Mutating a minibinder against an extensin-like domain protein

The target is an extensin-like C-terminal domain-containing protein from Verrucomicrobiota.

Target sequence: MGIFRQVKRFVPFLRVITVAVGCGLGFSSCTLTPPTFYLRNPTPKAAQWLKNCNRISWLPRQVSGRYDGASALDNLNHAAAGYAVKRSSYGNAPGGYVGLDHRMLWAICDLASRGYTFRVVALAGGSHARNSRHYAGLAFDVDTINGQRVSYGNRYWRGFLKRCRELGATETFGPGDHGHSTHIHVGWPK

Starting binder, 92 residues: NIKEKLKKALKIIDKAIDLYAKLKEKGLLSKEEKKKFKEGLKKFLEKIEKFFAENKDEAFNLEGFSLEFMSASESLKFYRESIEEMLEEDDD

Computed backbone of the complex, before any changes:
Amino acid sequence: MGIFRQVKRFVPFLRVITVAVGCGLGFSSCTLTPPTFYLRNPTPKAAQWLKNCNRISWLPRQVSGRYDGASALDNLNHAAAGYAVKRSSYGNAPGGYVGLDHRMLWAICDLASRGYTFRVVALAGGSHARNSRHYAGLAFDVDTINGQRVSYGNRYWRGFLKRCRELGATETFGPGDHGHSTHIHVGWPK
Amino acid sequence: NIKEKLKKALKIIDKAIDLYAKLKEKGLLSKEEKKKFKEGLKKFLEKIEKFFAENKDEAFNLEGFSLEFMSASESLKFYRESIEEMLEEDDD
């Protein structure tokens, strides 16, 4: 049990925080300690951490049911392998490839490390408004938090969005916003 | 025109879902009112889905009714999933 450690007491390792500035890698799984992203190219590292995180599920298809290689899961796998991620080619979606924004990925890591469980249903894929931040790799959508579907009465989505705003998100939409009665949208500025 | 009617239908069901969830959270719906509201949402959704199916070409490229959000067809799928979950709730 406490075999791998004394574990929950990373606070005594605050002296080690200065180490994170210089070398900065997360050394935990998804449970309690988020990765520290001070590397020159942080995006693949954040995606790799997220791929191994058990608190987050990633829709393997578009919400519409399409399997077009641009699902949230497809995008995560592309980013974890160090590639630009695929966009959809239906509706308003422009096709092609884009890099996922590291601020967005760091925020997703932070939310999981705070104990949220949630399902990501879109990154760069899907059809959105013509100038959607999704197409720029700057936004993500969530439809389930802590085992409950997002709705006006779900008690978790407001705190989730507040944390995203604290982390620099400037688009934070959810129930009560037009078109968001059943999911949330989070986007970063260009 | 048909695109505007499709968008208006989505706006109405979006607002109705929020209203249901708000009234339920506040304890303002009886057991019978919850059942009737959810069945009404389901029936309206089915009409919208039929309307989309009848107008596939207009719906295919249709933007959602609000900025920076999902397409109309993807929004409709979200509404389907949310209403299905509501119908499985215990109304007590």

All structures and binding outcomes here are predictions, with no experimental measurements behind them.

Do the binder mutations S66T and F78M together raise, lower, or preserve binding? They lower predicted binding. S66T adds a methyl group to a loop residue, and F78M replaces an aromatic ring in helix 3 with a flexible chain. Neither the start nor this variant can be placed reliably on the target, so contacts cannot explain the result. The starting design stays.

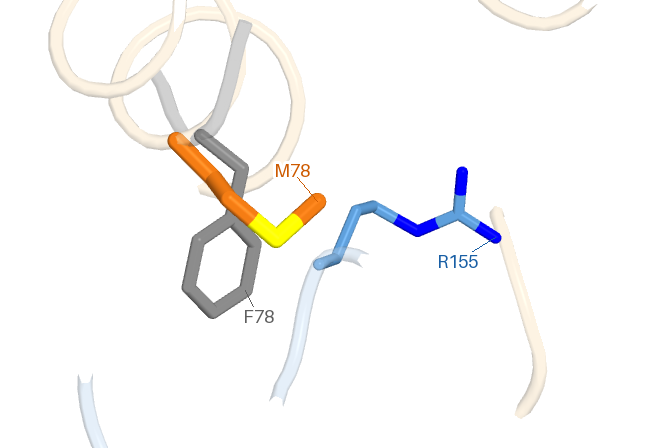
F78M near target R155, with the old binder laid onto the new pose; in close-ups the old side chain is gray, the new one orange and target residues blue. Dashes in these pictures mark polar contacts in a single prediction; the text follows the consensus of the predictions, so the two can differ.

Is the pair E74K and Y79N bad news for binding? Yes, predicted binding suffers relative to the start. Both sit in helix 3, where one reverses a charge and the other trades a ring for a small amide. Again there is no dependable binding pose to interpret, and both are dropped.

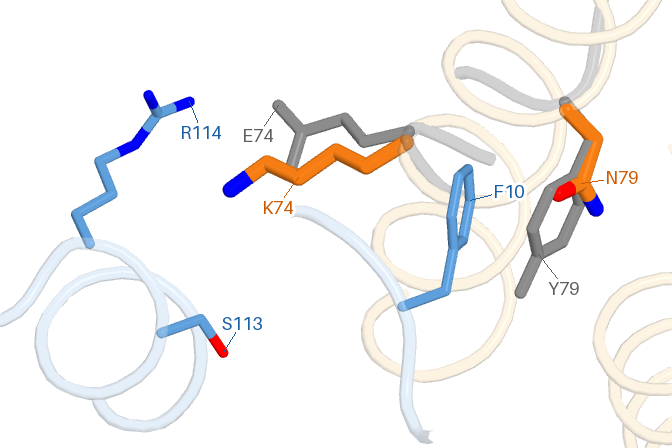
E74K and Y79N with target F10, S113 and R114, the old binder laid onto the new pose.

What would you expect if A21W were applied to the starting binder? Expect much stronger binding, going by the prediction. The binder now takes a well-defined position, with W21 in helix 1 lying against target S151, Y152 and G153. The broad indole ring probably anchors it by covering a stretch of loop that alanine's methyl group cannot. This becomes the best design so far.

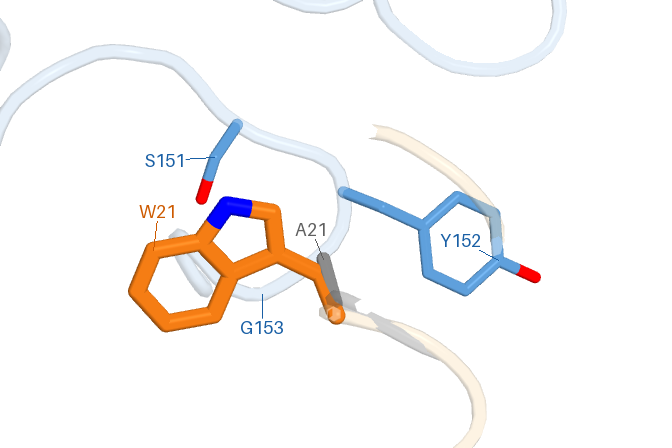
A21W with target S151, Y152 and G153.

Quick check on F65T: gain, loss, or wash? A large predicted loss. In the best design so far, F65 reaches from the binder's loop to rest on target H178 and G179. With threonine there, the complex has no reliable arrangement. A small polar side chain apparently cannot replace the ring's flat surface, so F65 stays.

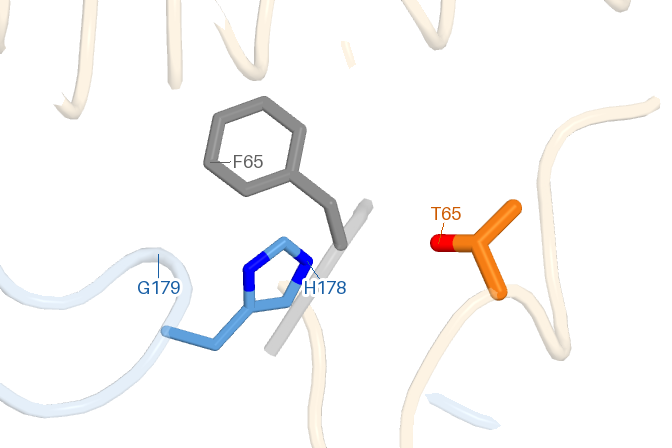
F65T laid onto the earlier design's pose, with target H178 and G179.

Should you expect D18L to leave binding intact, or change it? Expect a change, much for the worse. D18 in helix 1 hydrogen-bonds to the backbone of target G176 and touches target S181, whereas the leucine variant finds no settled pose. Leucine has a similar branched shape but no side-chain oxygen to accept a hydrogen bond, which may be the problem. D18 is kept.

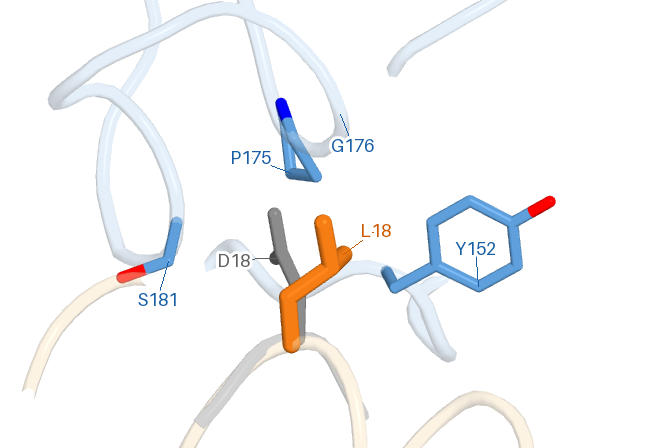
D18L laid onto the earlier design's pose, with target Y152, P175, G176 and S181.

Do D14Y and K22L together raise, lower, or preserve binding? They lower predicted binding sharply. In helix 1, D14 hydrogen-bonds to the backbone of target G179 and S181 and to the S181 side chain, while K22 leans on target Y152. After the mutations, the binder's placement is uncertain. Losing the aspartate's bonds is a plausible cause, but this step cannot separate the two changes, and neither is kept.

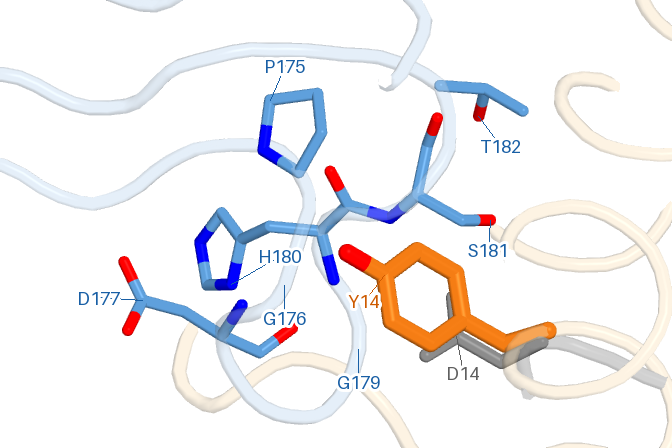
D14Y laid onto the earlier design's pose, with target residues including G179, H180 and S181.

Is F78M, added alone to the A21W design, bad news for binding? No, good news: predicted binding rises greatly. F78 sits against target V63, V121, D143 and H183, and M78 keeps all of these except V121 as the binder shifts. Binder F69 gains contact with target H180 but gives up a backbone hydrogen bond with target A129. Binder F65 and L67 lose touch with target G179 and F173, respectively.

Flexible methionine may let helix 3 settle more comfortably than a rigid ring does, though the contacts alone do not explain so large a gain. The same mutation was part of a losing pair in the first step, with S66T present and W21 absent, so context appears to matter. The best design so far now carries A21W and F78M.

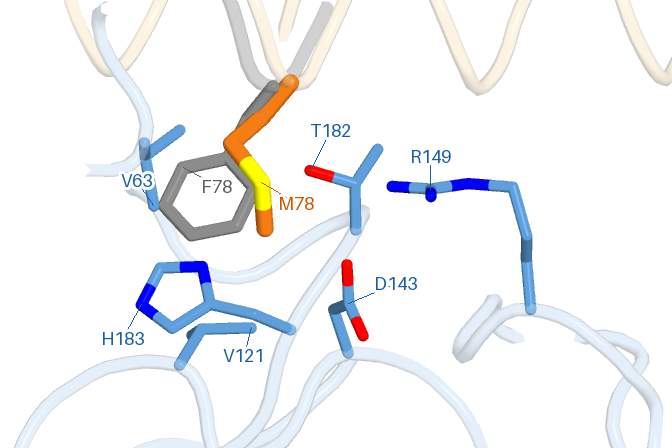
F78M with target V63, V121, D143, R149, T182 and H183.

What would you expect from M78H? Expect much weaker binding. H78 touches the same target residues as M78, namely V63, D143 and H183. The variant even adds contacts, from binder N61 to target G91 and from binder F65 to target G179, so the contacts do not account for the drop. Perhaps this site prefers a pliable, nonpolar chain to either ring, and burying histidine's polar nitrogens carries a cost. M78 stays.

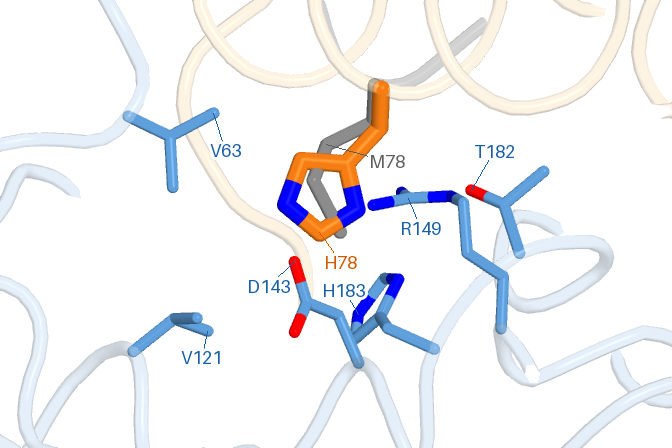
M78H with target V63, V121, D143, R149, T182 and H183.

Quick check on D14Y by itself: gain, loss, or wash? A large predicted loss. D14 holds target G179 and S181 through hydrogen bonds, and with Y14 no convincing pose remains. This shows that the mutation is damaging without K22L. A compact carboxylate likely fits against this target loop in a way that a bulky phenol cannot, and D14 is retained.

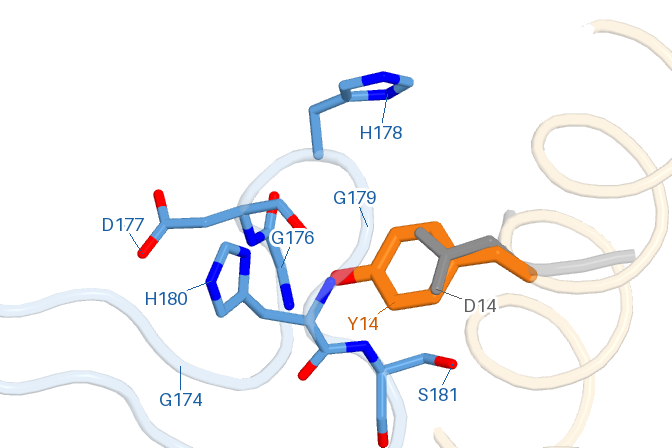
D14Y laid onto the earlier design's pose, with target residues including H178, G179, H180 and S181.

Should you expect D18V to leave binding intact, or change it? Expect a change for the worse. V18 rests against target Y152, G176 and S181, and binder D14 gains packing with target S181, but the hydrogen bond to the target's G176 backbone is gone. The added packing seems not to repay that loss, so the mutation is set aside.

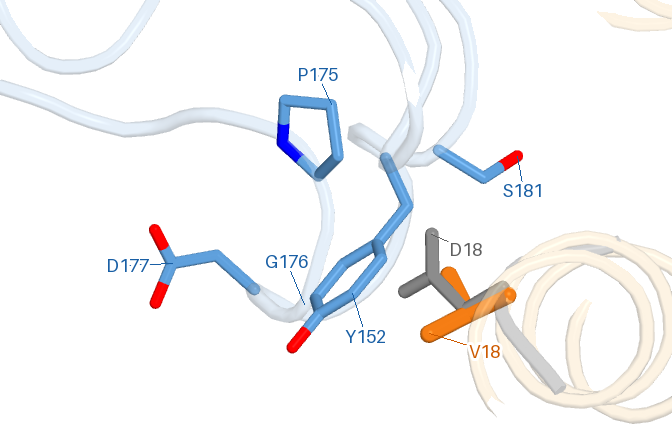
D18V with target Y152, P175, G176, D177 and S181.

Do W21V and E81N together raise, lower, or preserve binding? They lower predicted binding greatly, leaving no trustworthy pose. Valine removes the ring that covers target S151, Y152 and G153. In helix 3, E81N removes the charge that forms a salt bridge with target R149 but also lies near the like-charged target D143. The earlier effect of A21W makes the lost tryptophan a likely contributor, although the shares cannot be separated. Both mutations are dropped.

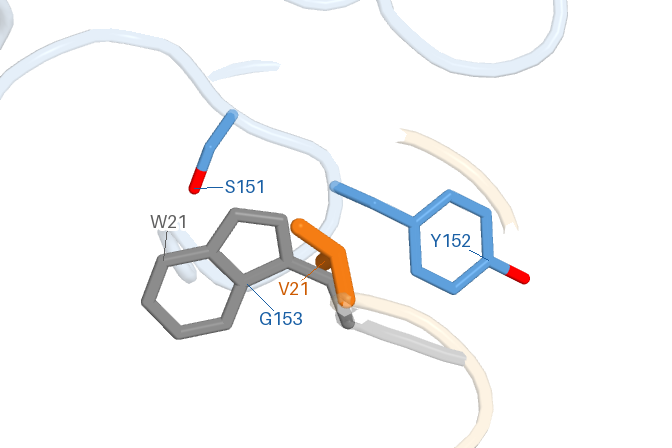
W21V laid onto the earlier design's pose, with target S151, Y152 and G153.

Is M70P bad news for binding? Yes, predicted binding suffers badly. M70 extends from the binder's loop to target H183, while P70 only grazes target S127 and H128. Binder F69, E74 and M78 also lose contact with target H180, V63 and D143, respectively. A new hydrogen bond from binder E68 to target H185 and a salt bridge from binder E85 to target R149 do not compensate. Proline probably both shortens the reach and constrains the loop, and M70 stays.

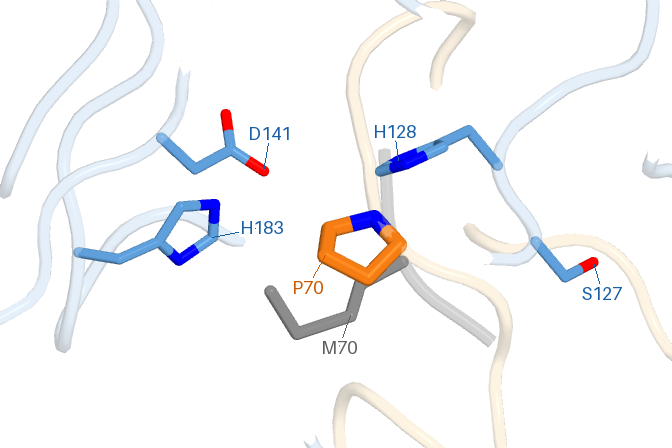
M70P with target S127, H128, D141 and H183.

What would you expect if F60K and F69G were applied together? Expect stronger binding. Loop position 60 has no lasting contact with the target as either residue. F69 has a backbone hydrogen bond to target H128 and lies against target H180, whereas G69 only brushes them. Meanwhile, binder N61 gains a hydrogen bond to target R66 and contact with target G91, and binder F65 regains target G179.

Glycine may free the loop to seat its neighbours better, and lysine may suit an exposed position better than phenylalanine. Neither mutation can take the credit alone. Both join A21W and F78M in the best design so far.

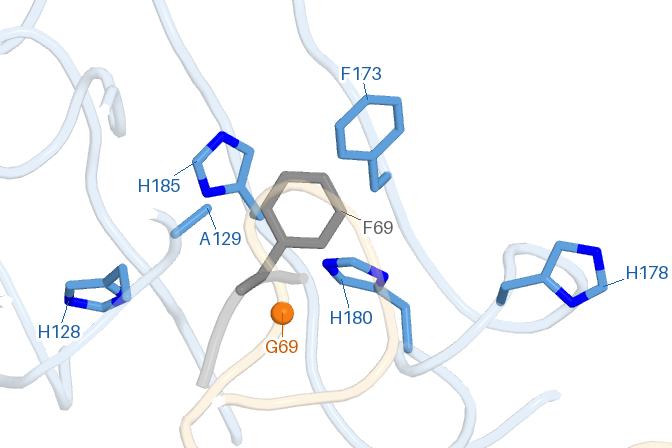
F69G with target H128, A129, F173, H178, H180 and H185.

Quick check on M70I: gain, loss, or wash? A predicted loss. M70 now spans target V63 and H183, but I70 reaches only H183. Binder N61 loses its bond to target R66 and binder K77 leaves target V63, although binder E63 gains a hydrogen bond to target N92. Together with the proline result, this suggests that the site suits a long, unbranched chain. M70 is kept.

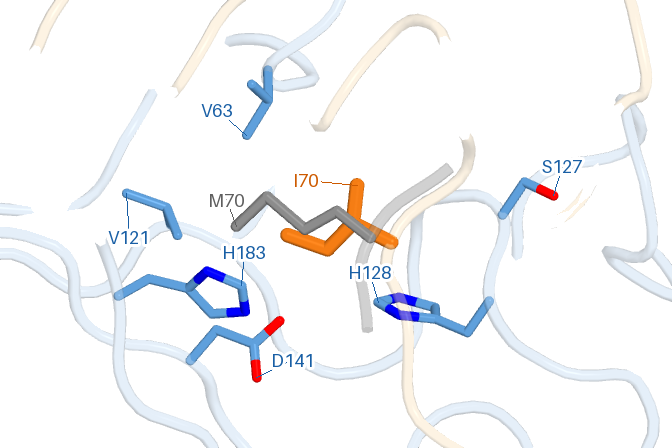
M70I with target V63, V121, S127, H128, D141 and H183.

Should you expect D18N to leave binding intact, or change it? Expect it to change for the worse. Asparagine is nearly the size of aspartate and still touches target S181, yet the hydrogen bond to the target's G176 backbone disappears. Leucine, valine and asparagine all fall short here, which points to the charged carboxylate as the useful feature. D18 remains.

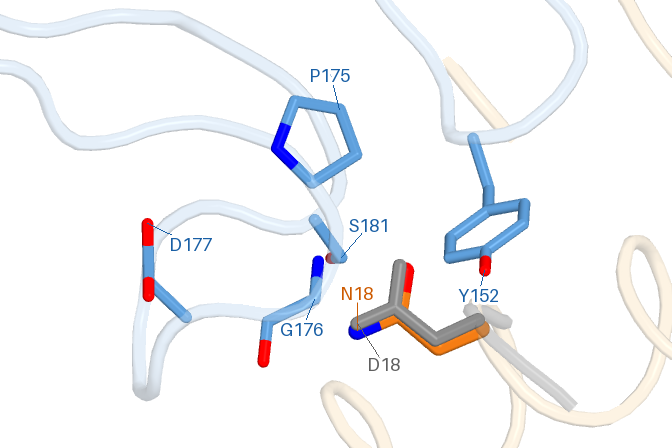
D18N with target Y152, P175, G176, D177 and S181.

Do I17L and N61H together raise, lower, or preserve binding? They lower it in the prediction. I17 in helix 1 fits against target S181 and T182, which L17 hardly reaches. N61 engages target R66 and G91, while H61 finds no consistent partner. Binder D14 gains a hydrogen bond to the backbone of target H180, but binder M70 loses target V63. Either mutation could be responsible, since each loosens a local fit, and neither is carried forward.

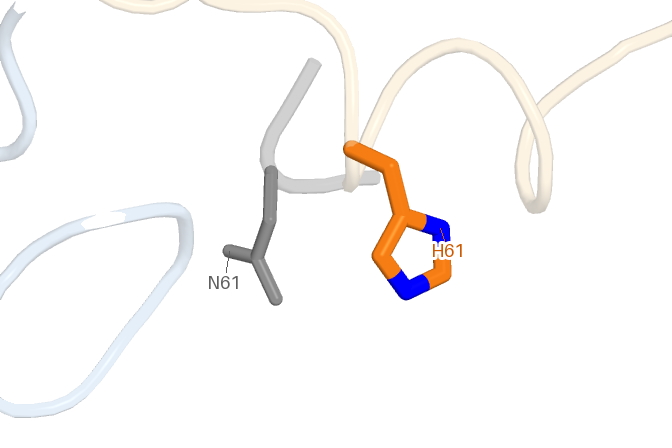
N61H with the old binder laid onto the new pose and no target residue close enough to be drawn.

Is the pair E25Y and G69L bad news for binding? Yes, predicted binding falls steeply. E25 in helix 1 forms a salt bridge with target R158, which Y25 exchanges for contact with target G153. L69 presses on target G179 and H180, where glycine only skims target H128 and H180. The binder shifts, its W21 loses target G153, and its N61 loses the bond to target R66. The missing charge pair, the added bulk in the loop, or both may be to blame. Neither mutation is kept.

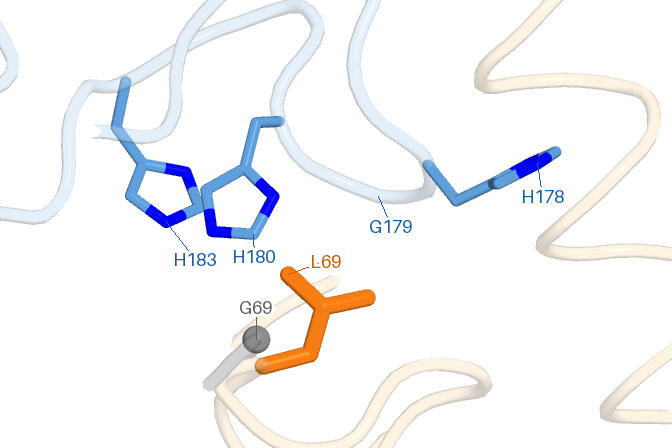
G69L with target H178, G179, H180 and H183, the old binder laid onto the new pose.

The best design overall carries A21W, F60K, F69G and F78M. It has a confidently modelled interface and is predicted to bind far better than the start.

Its sequence: NIKEKLKKALKIIDKAIDLYWKLKEKGLLSKEEKKKFKEGLKKFLEKIEKFFAENKDEAKNLEGFSLEGMSASESLKMYRESIEEMLEEDDD

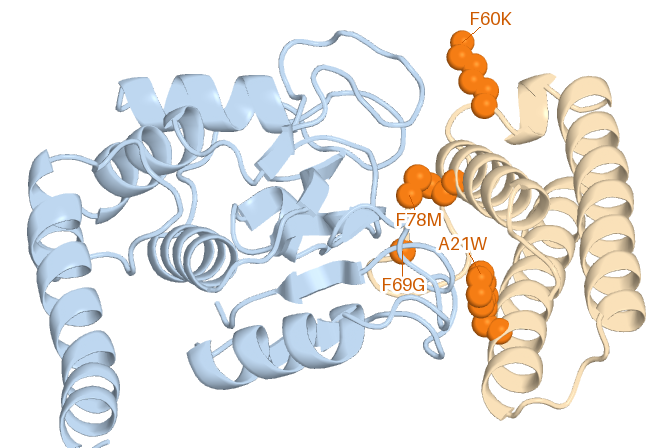
The whole final complex, with the target pale blue, the binder pale orange and the side chains that differ from the start as orange spheres.

Against this target, the predictions favor a helix 1 that combines a broad aromatic ring with short acidic side chains. W21 covers target S151 to G153, while D14 and D18 hydrogen-bond to the target loop's backbone at G176, G179 and S181. I17 against target S181 and T182, and E25 paired with target R158, also look worth keeping, though each is changed only alongside another mutation.

In the binder's loop, the predictions favor an aromatic F65 on target H178 and G179 and a long, flexible M70 across target V63 and H183. K60 and G69 are favored as a pair, and with them N61 reaches target R66. In helix 3, methionine is preferred at position 78, against target V63 and D143, with E81 nearby forming a salt bridge to target R149.

The predictions argue against bulky or uncharged replacements for the two aspartates, small side chains at 21 or 65, proline or branching at 70, and phenylalanine or histidine at 78. They also caution against chasing contacts for their own sake, since several variants add new ones and are still predicted to bind more weakly.